Substitutions in a nanobody designed against phosphopantetheine adenylyltransferase

The target was phosphopantetheine adenylyltransferase from Nitrososphaerota.

Target sequence: MARFSVVATGGTFDEIHAGHIALLQKAFEVGQKVIIGVSSDEFAYKNKGKKLNYDFEQRVQNLRKTIKAEFGDVDYVIAKLDNHFGPAVTTGDVQALVASSETQSKGGLLNEIRAEKGLKPVQVIAVDLVKAEDGQPISSSRIRRGEIDKQGRLLKDDSRGLNNS

Starting nanobody, numbered sequentially along the chain: QVQLQESGGGLVQPGGSLRLSCAASGFTIDNSLMSWVRQAPGKGLEVVSDIDGFYGTAYYADSVRGRFTISRDNAKNTLYLQMNSLKPEDTAVYYCAKSSLFGPDDDDDYRGPGTQVTVSS

This is the structural model for those sequences.
Amino acid sequence: MARFSVVATGGTFDEIHAGHIALLQKAFEVGQKVIIGVSSDEFAYKNKGKKLNYDFEQRVQNLRKTIKAEFGDVDYVIAKLDNHFGPAVTTGDVQALVASSETQSKGGLLNEIRAEKGLKPVQVIAVDLVKAEDGQPISSSRIRRGEIDKQGRLLKDDSRGLNNS
Amino acid sequence: QVQLQESGGGLVQPGGSLRLSCAASGFTIDNSLMSWVRQAPGKGLEVVSDIDGFYGTAYYADSVRGRFTISRDNAKNTLYLQMNSLKPEDTAVYYCAKSSLFGPDDDDDYRGPGTQVTVSS
């Protein structure tokens, strides 16, 4: 498996779940140092059009706790994102972007932007989305709505008098 | 509520032109990753073009490079696709899409209902 000196990944990380863990796991597997972009509150609001459960400081704190618990002492830095790309377009050191397979075409756009800045292209490393029990992707929005937990297990409607299946 | 609504499709002869529009609401396109994605009959989805709202940089699939132009009007919160020199192979349903770069973040990847483009004699 190829090793890169510096790898980028990122997200909002509002309700951290198994899908985020899969993304981070690939990043730490292929990168010696990982730059993790975390959306600012303002960028997340403009981009998502909705209120998050956690503000930026809380999301970073939760992310650090999760990384420690899942991966131990690994080499990473967190960068605040005020746009989608952050260090991926501003840093010549970044050699690869870890992203979902559904966003792989965005590597072409990223490399056009990098070319405009005189930077070498990055390699895109794709990670499949993690599915919930119902076969649909795990997402922070589904967790916020109470449909699933962070592992993708469906949450039961707790109605008295109904037969459980 | 994020909503995307495409318009401007139709029937056109080979060599013709069409301009697709996508009205966006519930977010601002000037800070978003916006795409045109198409699905030809019996085929999977193909990303036709992307535009980044922050840098304004565009990307085109090889199949359309030089013929199609993605653009936006931030004041109208509207994305466009100018399609020139159309070929029968361009026949597809065209979708406007809002994407994130990193995937597992949220289910905020959105796509409109699409608009049909048919290139036929």
């Amino acid at each position: 498996m190829a090793r890169f000196s510096v790898v980028a990944t990122g997200g909002t990380f509002d309700e951290i779940h198994a899908g985020h863990i899969a993304l981070l796991q690939k990043a730490f597997e292929v990168g010696q140092k990982v730059i993790i972009g975390v959306s600012s509150d303002e960028f997340a609001y403009k981009n998502k059009g909705k209120k998050l459960n956690y503000d930026f400081e809380q999301r970073v704190q939760n992310l650090r706790k999760t990384i420690k618990a899942e991966f131990g002492d690994v080499d990473y830095v967190i960068a605040k994102l005020d746009n989608h790309f952050g260090p991926a377009v501003t840093t010549g050191d970044v050699q690869a972007l870890v992203a979902s397979s559904e966003t792989q075409s965005k590597g072409g756009l990223l490399n056009e932007i990098r070319a405009e800045k005189g930077l070498k292209p990055v390699q895109v490393i794709a990670v499949d989305l993690v599915k919930a029990e119902d076969g649909q992707p795990i997402s922070s929005s589904r967790i916020r709505r109470g449909e699933i937990d962070k592992q993708g297990r469906l949450l039961k409607d707790d109605s008295r008098g109904l037969n459980n299946s | 509520q994020v909503q995307l609504q495409e318009s401007g499709g139709g029937l056109v002869q080979p060599g013709g032109s069409l301009r697709l529009s996508c009205a966006a609401s519930g977010f601002t396109i000037d800070n978003s990753l916006m795409s045109w994605v198409r699905q030809a009959p019996g085929k999977g989805l193909e990303v036709v073009s992307d535009i980044d709202g922050f840098y304004g940089t565009a990307y085109y699939a090889d199949s359309v490079r030089g013929r199609f132009t993605i653009s936006r009007d931030n004041a109208k919160n509207t994305l466009y696709l100018q399609m020139n020199s159309l070929k029968p192979e361009d026949t597809a349903v065209y979708y406007c899409a809002k994407s994130s770069l990193f995937g597992p973040d949220d289910d905020d990847d959105y796509r409109g209902p699409g608009t049909q483009v048919t290139v036929s004699s």

All structures and outcomes described here were computed, and none has been confirmed by experiment.

Trial 1 made the substitutions Asn31→Leu and Ser35→Gly in the nanobody's CDR1, and predicted affinity stayed about the same. Leu31 kept the backbone hydrogen bond to target His84 and added packing against target Phe43 and Lys46, while Gly35 gave up a marginal contact with target Lys106. The added packing brought no net benefit, and the starting design was retained.

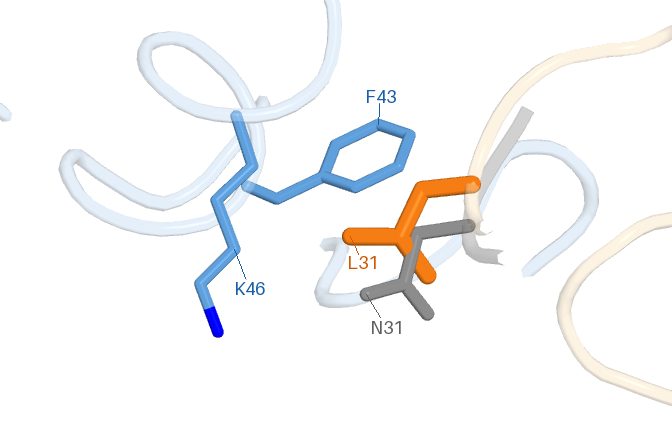
Asn31→Leu beside target Phe43 and Lys46, with the old side chain in gray, the new one in orange and target residues in blue. Only one of the repeated predictions is pictured each time, with dashes for its possible hydrogen bonds; the text follows the consensus of the predictions, so the two can differ.

Trial 2 introduced Asp105→Phe and Asp106→Tyr in CDR3, and the variant ranked lower. Asp105 had hydrogen-bonded to target Thr12 and Phe13, and both aspartates had formed salt bridges with target Lys48, with Asp106 also reaching target Arg144. The aromatic rings lay against target Leu129 instead, probably a poor exchange for those polar bonds. Neither was kept.

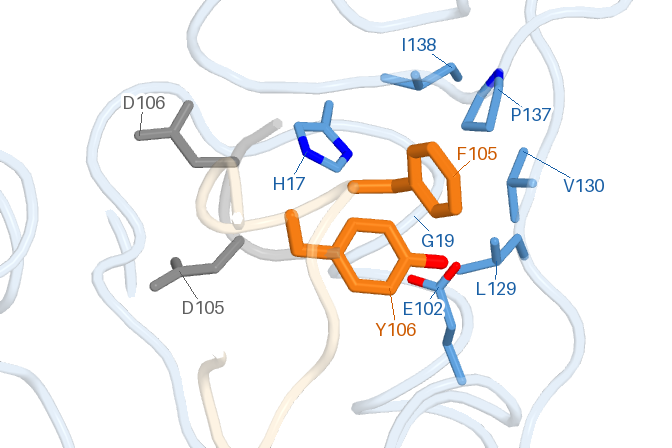
Asp105→Phe and Asp106→Tyr near target His17, Gly19 and Leu129.

Trial 3 combined Asp52→Val in CDR2 with Gly103→Lys in CDR3, a pair that underperformed in silico and was dropped. Val52 touched target His84 and Leu109 but lost the aspartate's contacts with target Phe85 and Ile113. Lys103 rested on target Leu129, which glycine had only grazed, and nearby CDR3 contacts shifted. Either substitution could have been responsible.

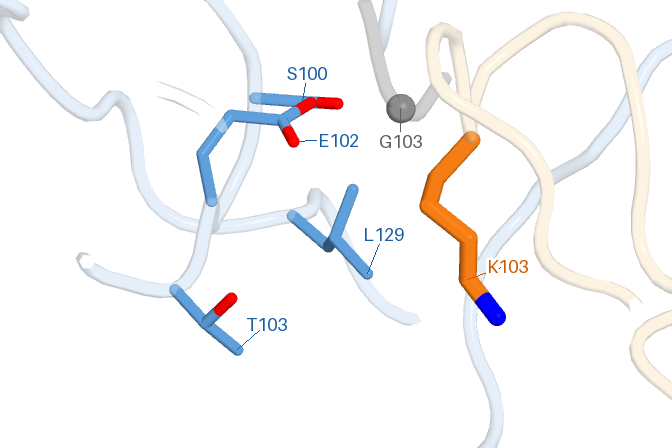
Gly103→Lys with target Ser100, Glu102, Thr103 and Leu129.

In trial 4, Ser32→Ala in CDR1 and Pro104→Val in CDR3 raised predicted affinity. Ala32, like serine, hardly reached the target. Val104 kept proline's packing against target Gly19, His20 and Leu23 but lost a backbone hydrogen bond to target His17. Nearby, nanobody Leu101 and Phe102 gained contact with target Val89, and the Phe102 backbone bonded to that of target Ser100. The loop may have settled more closely, although neither substitution could be credited alone. This became the best design so far.

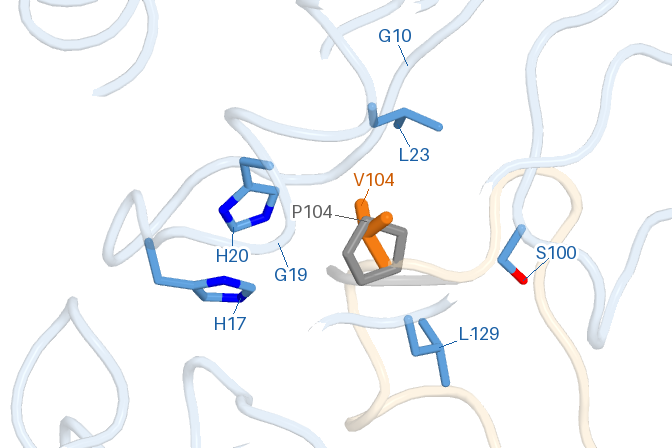
Pro104→Val among target His17, Gly19, His20 and Leu23.

Trial 5 tested Ile51→Leu and Thr57→His in CDR2. By the model, the variant was less likely to bind, and it was set aside. Thr57 had lain against Leu109, Glu112, Ile113 and Glu116 of a target helix. Histidine preserved the hydrogen bond to Glu116 but lost Leu109 and Glu112, suggesting that a compact, branched side chain fitted the helix better. Position 51 also lost its faint contact with target Leu109.

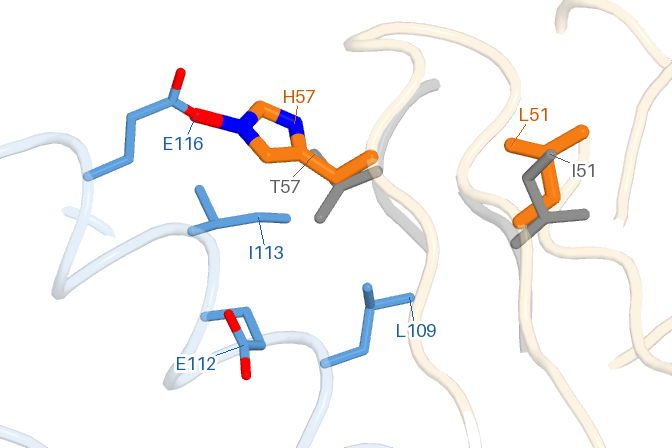
Ile51→Leu and Thr57→His with target Leu109, Glu112, Ile113 and Glu116.

Trial 6 paired Leu33→Ile in CDR1 with Lys98→Asp in CDR3 and ranked about level with the best design so far. Isoleucine met the same target residues as leucine: His84, Phe85, Lys106 and Leu109. Position 98 traded a hydrogen bond and packing at target Asn47 for a salt bridge with target Lys48, possibly an even exchange. The pair was not carried forward.

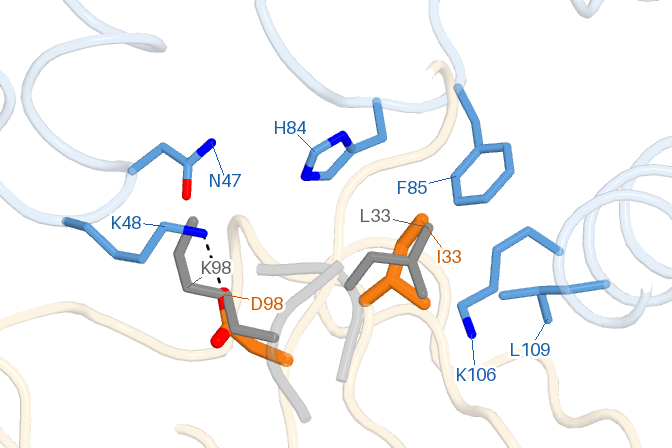
Leu33→Ile and Lys98→Asp with target Asn47, Lys48, His84, Phe85, Lys106 and Leu109.

With Asp52→Ile in CDR2 and Asp105→Thr in CDR3, trial 7 saw predicted affinity fall sharply. Asp52 had contacted target Phe85 and Ile113, and Asp105 had hydrogen-bonded to target Thr12 and His20. The variant could not be placed reliably on the target, so there were no new contacts to explain the fall. It was discarded.

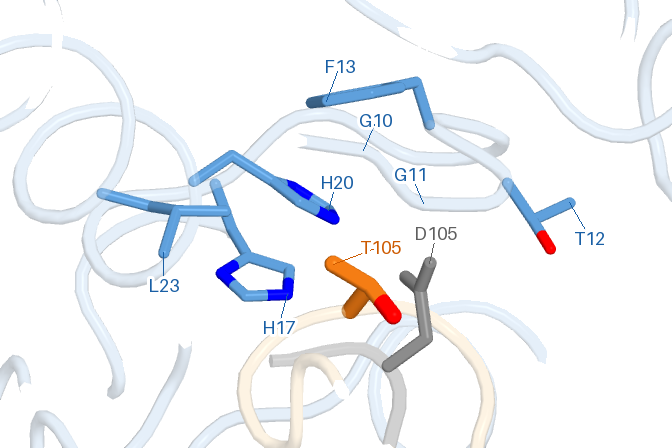
Asp105→Thr with target Gly11, Thr12, Phe13, His17 and His20.

Trial 8 made Tyr59→Ser in CDR2 and Asp107→Thr in CDR3, which together were expected to hurt binding and were not kept. In the best design so far, Asp107 formed salt bridges with target Lys48 and Arg144 and hydrogen bonds to target Ser141. Neutral threonine held no lasting contact, suggesting that this basic patch favored a carboxylate. The smaller Ser59 lost contact with target Gly108 and may have contributed too.

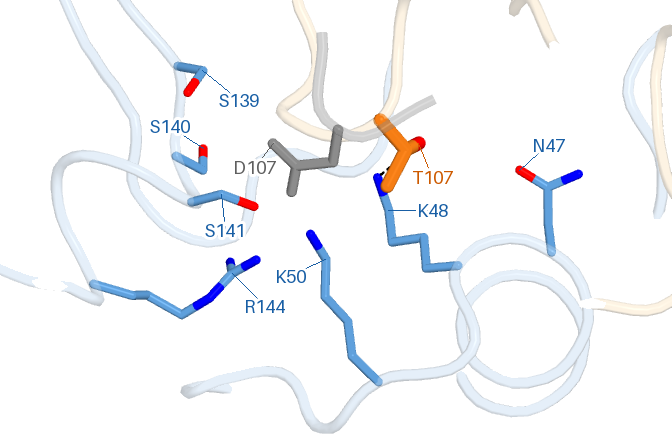
Asp107→Thr near target Lys48, Ser141 and Arg144.

Trial 9 placed Asp105→Tyr and Asp106→Ile in CDR3, and the variant ranked far lower. Asp105's hydrogen bonds to target Thr12 and His20 gave way to ring packing against target His17, Gly19 and Leu129 and a bond to the backbone of target Val130. Position 106 lost its hydrogen bond to target Ser139 and lay against the charged target Glu102. As in trial 2, bulky replacements seemed ill suited to this polar site, and both were dropped.

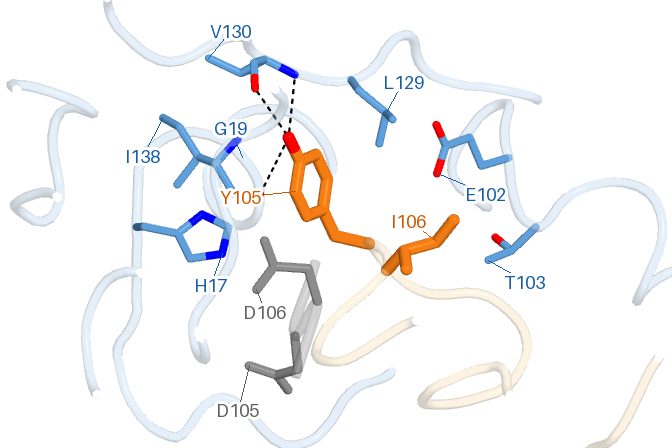
Asp105→Tyr and Asp106→Ile near target His17, Glu102, Leu129 and Val130, with the old nanobody laid onto the new pose.

Trial 10, with Thr28→Ser in CDR1 and Asp109→Arg in CDR3, left predicted affinity essentially unchanged. Position 28 brushed target Lys46 before and after. Arginine turned a like-charge approach to target Glu102 into a salt bridge, but such bridges often yield little where water competes for the charges, which may have applied here. Neither substitution was adopted.

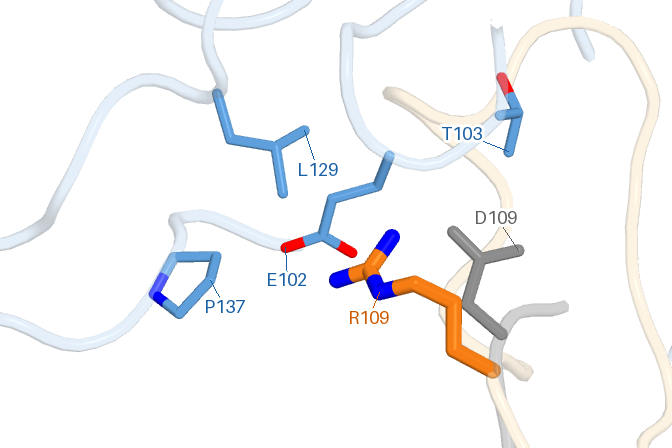
Asp109→Arg with target Glu102, Thr103, Leu129 and Pro137.

In trial 11, Asp50→Ala in CDR2 and Leu101→Gly in CDR3 underperformed in silico. Alanine could not maintain the salt bridge to target Lys106, and glycine had no side chain to fill leucine's place against target Phe85, Val89 and Leu97. Losing either the charge pair or the hydrophobic packing could account for the result, and the original residues stayed.

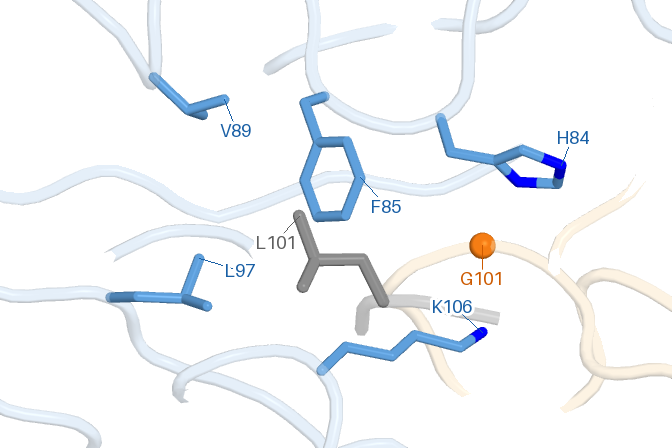
Leu101→Gly beside target Phe85, Val89, Leu97 and Lys106.

Trial 12 introduced Asn31→Phe in CDR1 and Asp106→Pro in CDR3, making the nanobody more likely to bind, by the model. Asn31 had touched only target Phe43, whereas Phe31 spread across target Phe43, Lys46 and Asn47 and bonded to Asn47 through its backbone. Nanobody Thr28 also gained a backbone bond to target Lys46. Pro106 exchanged a hydrogen bond to target Ser139 for added packing against target Leu129 and Pro137, and may have stiffened the loop. These gains apparently outweighed the loss of Asp105's bonds to target Thr12 and His20, though their separate shares were unknown. The variant became the best design so far.

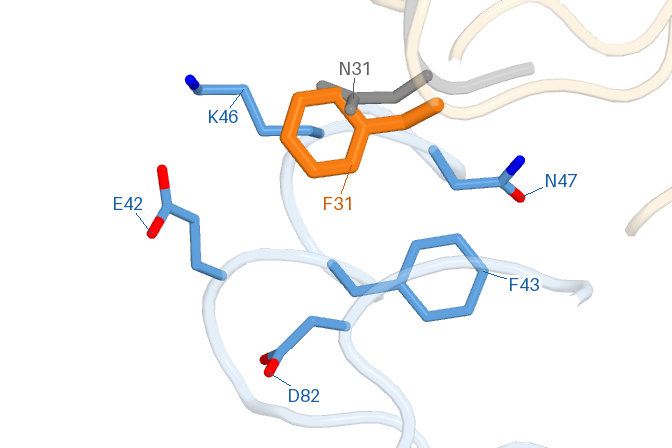
Asn31→Phe beside target Phe43, Lys46 and Asn47.

Trial 13 tested Leu33→Tyr in CDR1 and Asp107→Tyr in CDR3, and predicted affinity fell steeply. Tyr33 kept leucine's partners, although its bulk may have been unwelcome. Tyr107 merely rested against target Ser139, losing the aspartate's hydrogen bonds to target Ser139 and Ser141 and its salt bridge with target Arg144. Together with trial 8, this pointed to the value of Asp107. The pair was rejected.

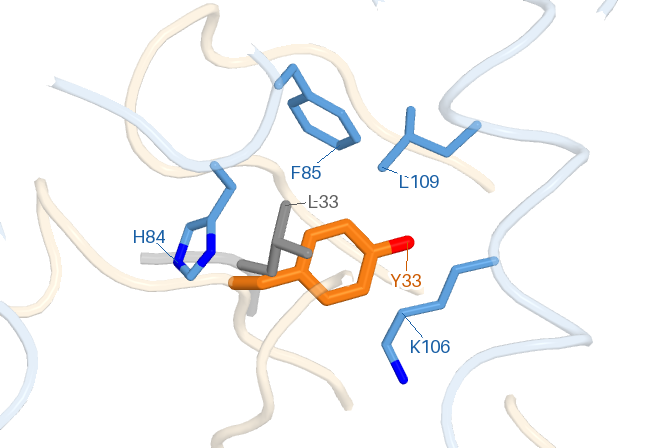
Leu33→Tyr among target His84, Phe85, Lys106 and Leu109.

Trial 14 combined Leu33→Ile in CDR1 with the reversion Val104→Pro in CDR3, and it outperformed the best design so far in silico. Ile33 kept the same partners, while Pro104 retained target His20 and Leu23 and lost target Gly19. The contacts did not explain the gain. Ile33 had earlier belonged to a neutral pair and Val104 to a favorable one, so their effects may have depended on the surrounding sequence. Both new substitutions were carried forward.

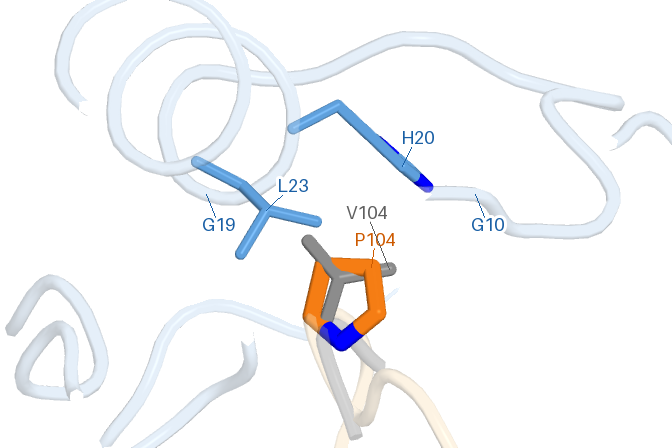
Val104→Pro with target Gly10, Gly19, His20 and Leu23.

Trial 15 made Thr57→Val in CDR2 and Asp109→Asn in CDR3, and the ranking hardly moved. Valine, similar in shape to threonine, kept most of the helix packing but lost target Leu109 and the hydrogen bond to target Glu116. Asn109 gained a hydrogen bond to target Glu102, which aspartate had only skimmed. The effects may have been small or offsetting, and the pair was not kept.

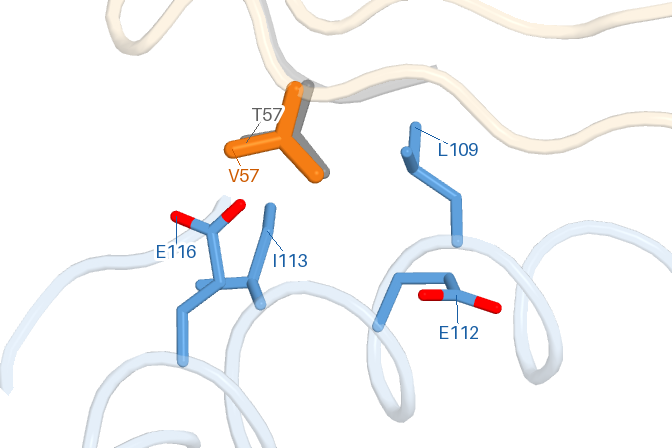
Thr57→Val beside target Leu109, Glu112, Ile113 and Glu116.

The best design overall came from trial 14. It carried Asn31→Phe, Ser32→Ala, Leu33→Ile and Asp106→Pro, ranked far higher than the start and had a confidently predicted interface.

Final nanobody: QVQLQESGGGLVQPGGSLRLSCAASGFTIDFAIMSWVRQAPGKGLEVVSDIDGFYGTAYYADSVRGRFTISRDNAKNTLYLQMNSLKPEDTAVYYCAKSSLFGPDPDDDYRGPGTQVTVSS

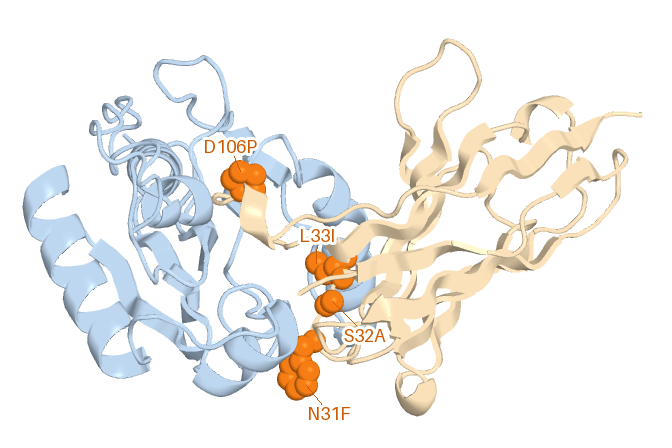
The final complex, with the target in pale blue, the nanobody in pale orange and side chains that differ from the start as orange spheres.

Against this target, the predictions favored a CDR3 with a hydrophobic stretch followed by an acidic one. Nanobody Leu101 and Phe102 covered target Val89 and Leu97, and Pro104 and Pro106 supplied compact packing. Asp105 and Asp107 hydrogen-bonded to the target's Ser139 to Ser141 segment, while Asp108 paired with target Lys48. Elsewhere, the favored nanobody had an aromatic residue at 31 against target Phe43, an aliphatic one at 33 beside target Phe85, and an acid at 50 facing target Lys106. A small branched residue at 57 and tyrosine at 59 lined the target helix bearing Leu109.

Because substitutions came in pairs, these preferences remained inferences. Charge at nanobody position 109 seemed to matter little, but every variant that replaced Asp52, Asp105 or Asp107 ranked lower. The predictions also argued against bulky side chains at both 105 and 106, and against trimming Asp50 and Leu101 together.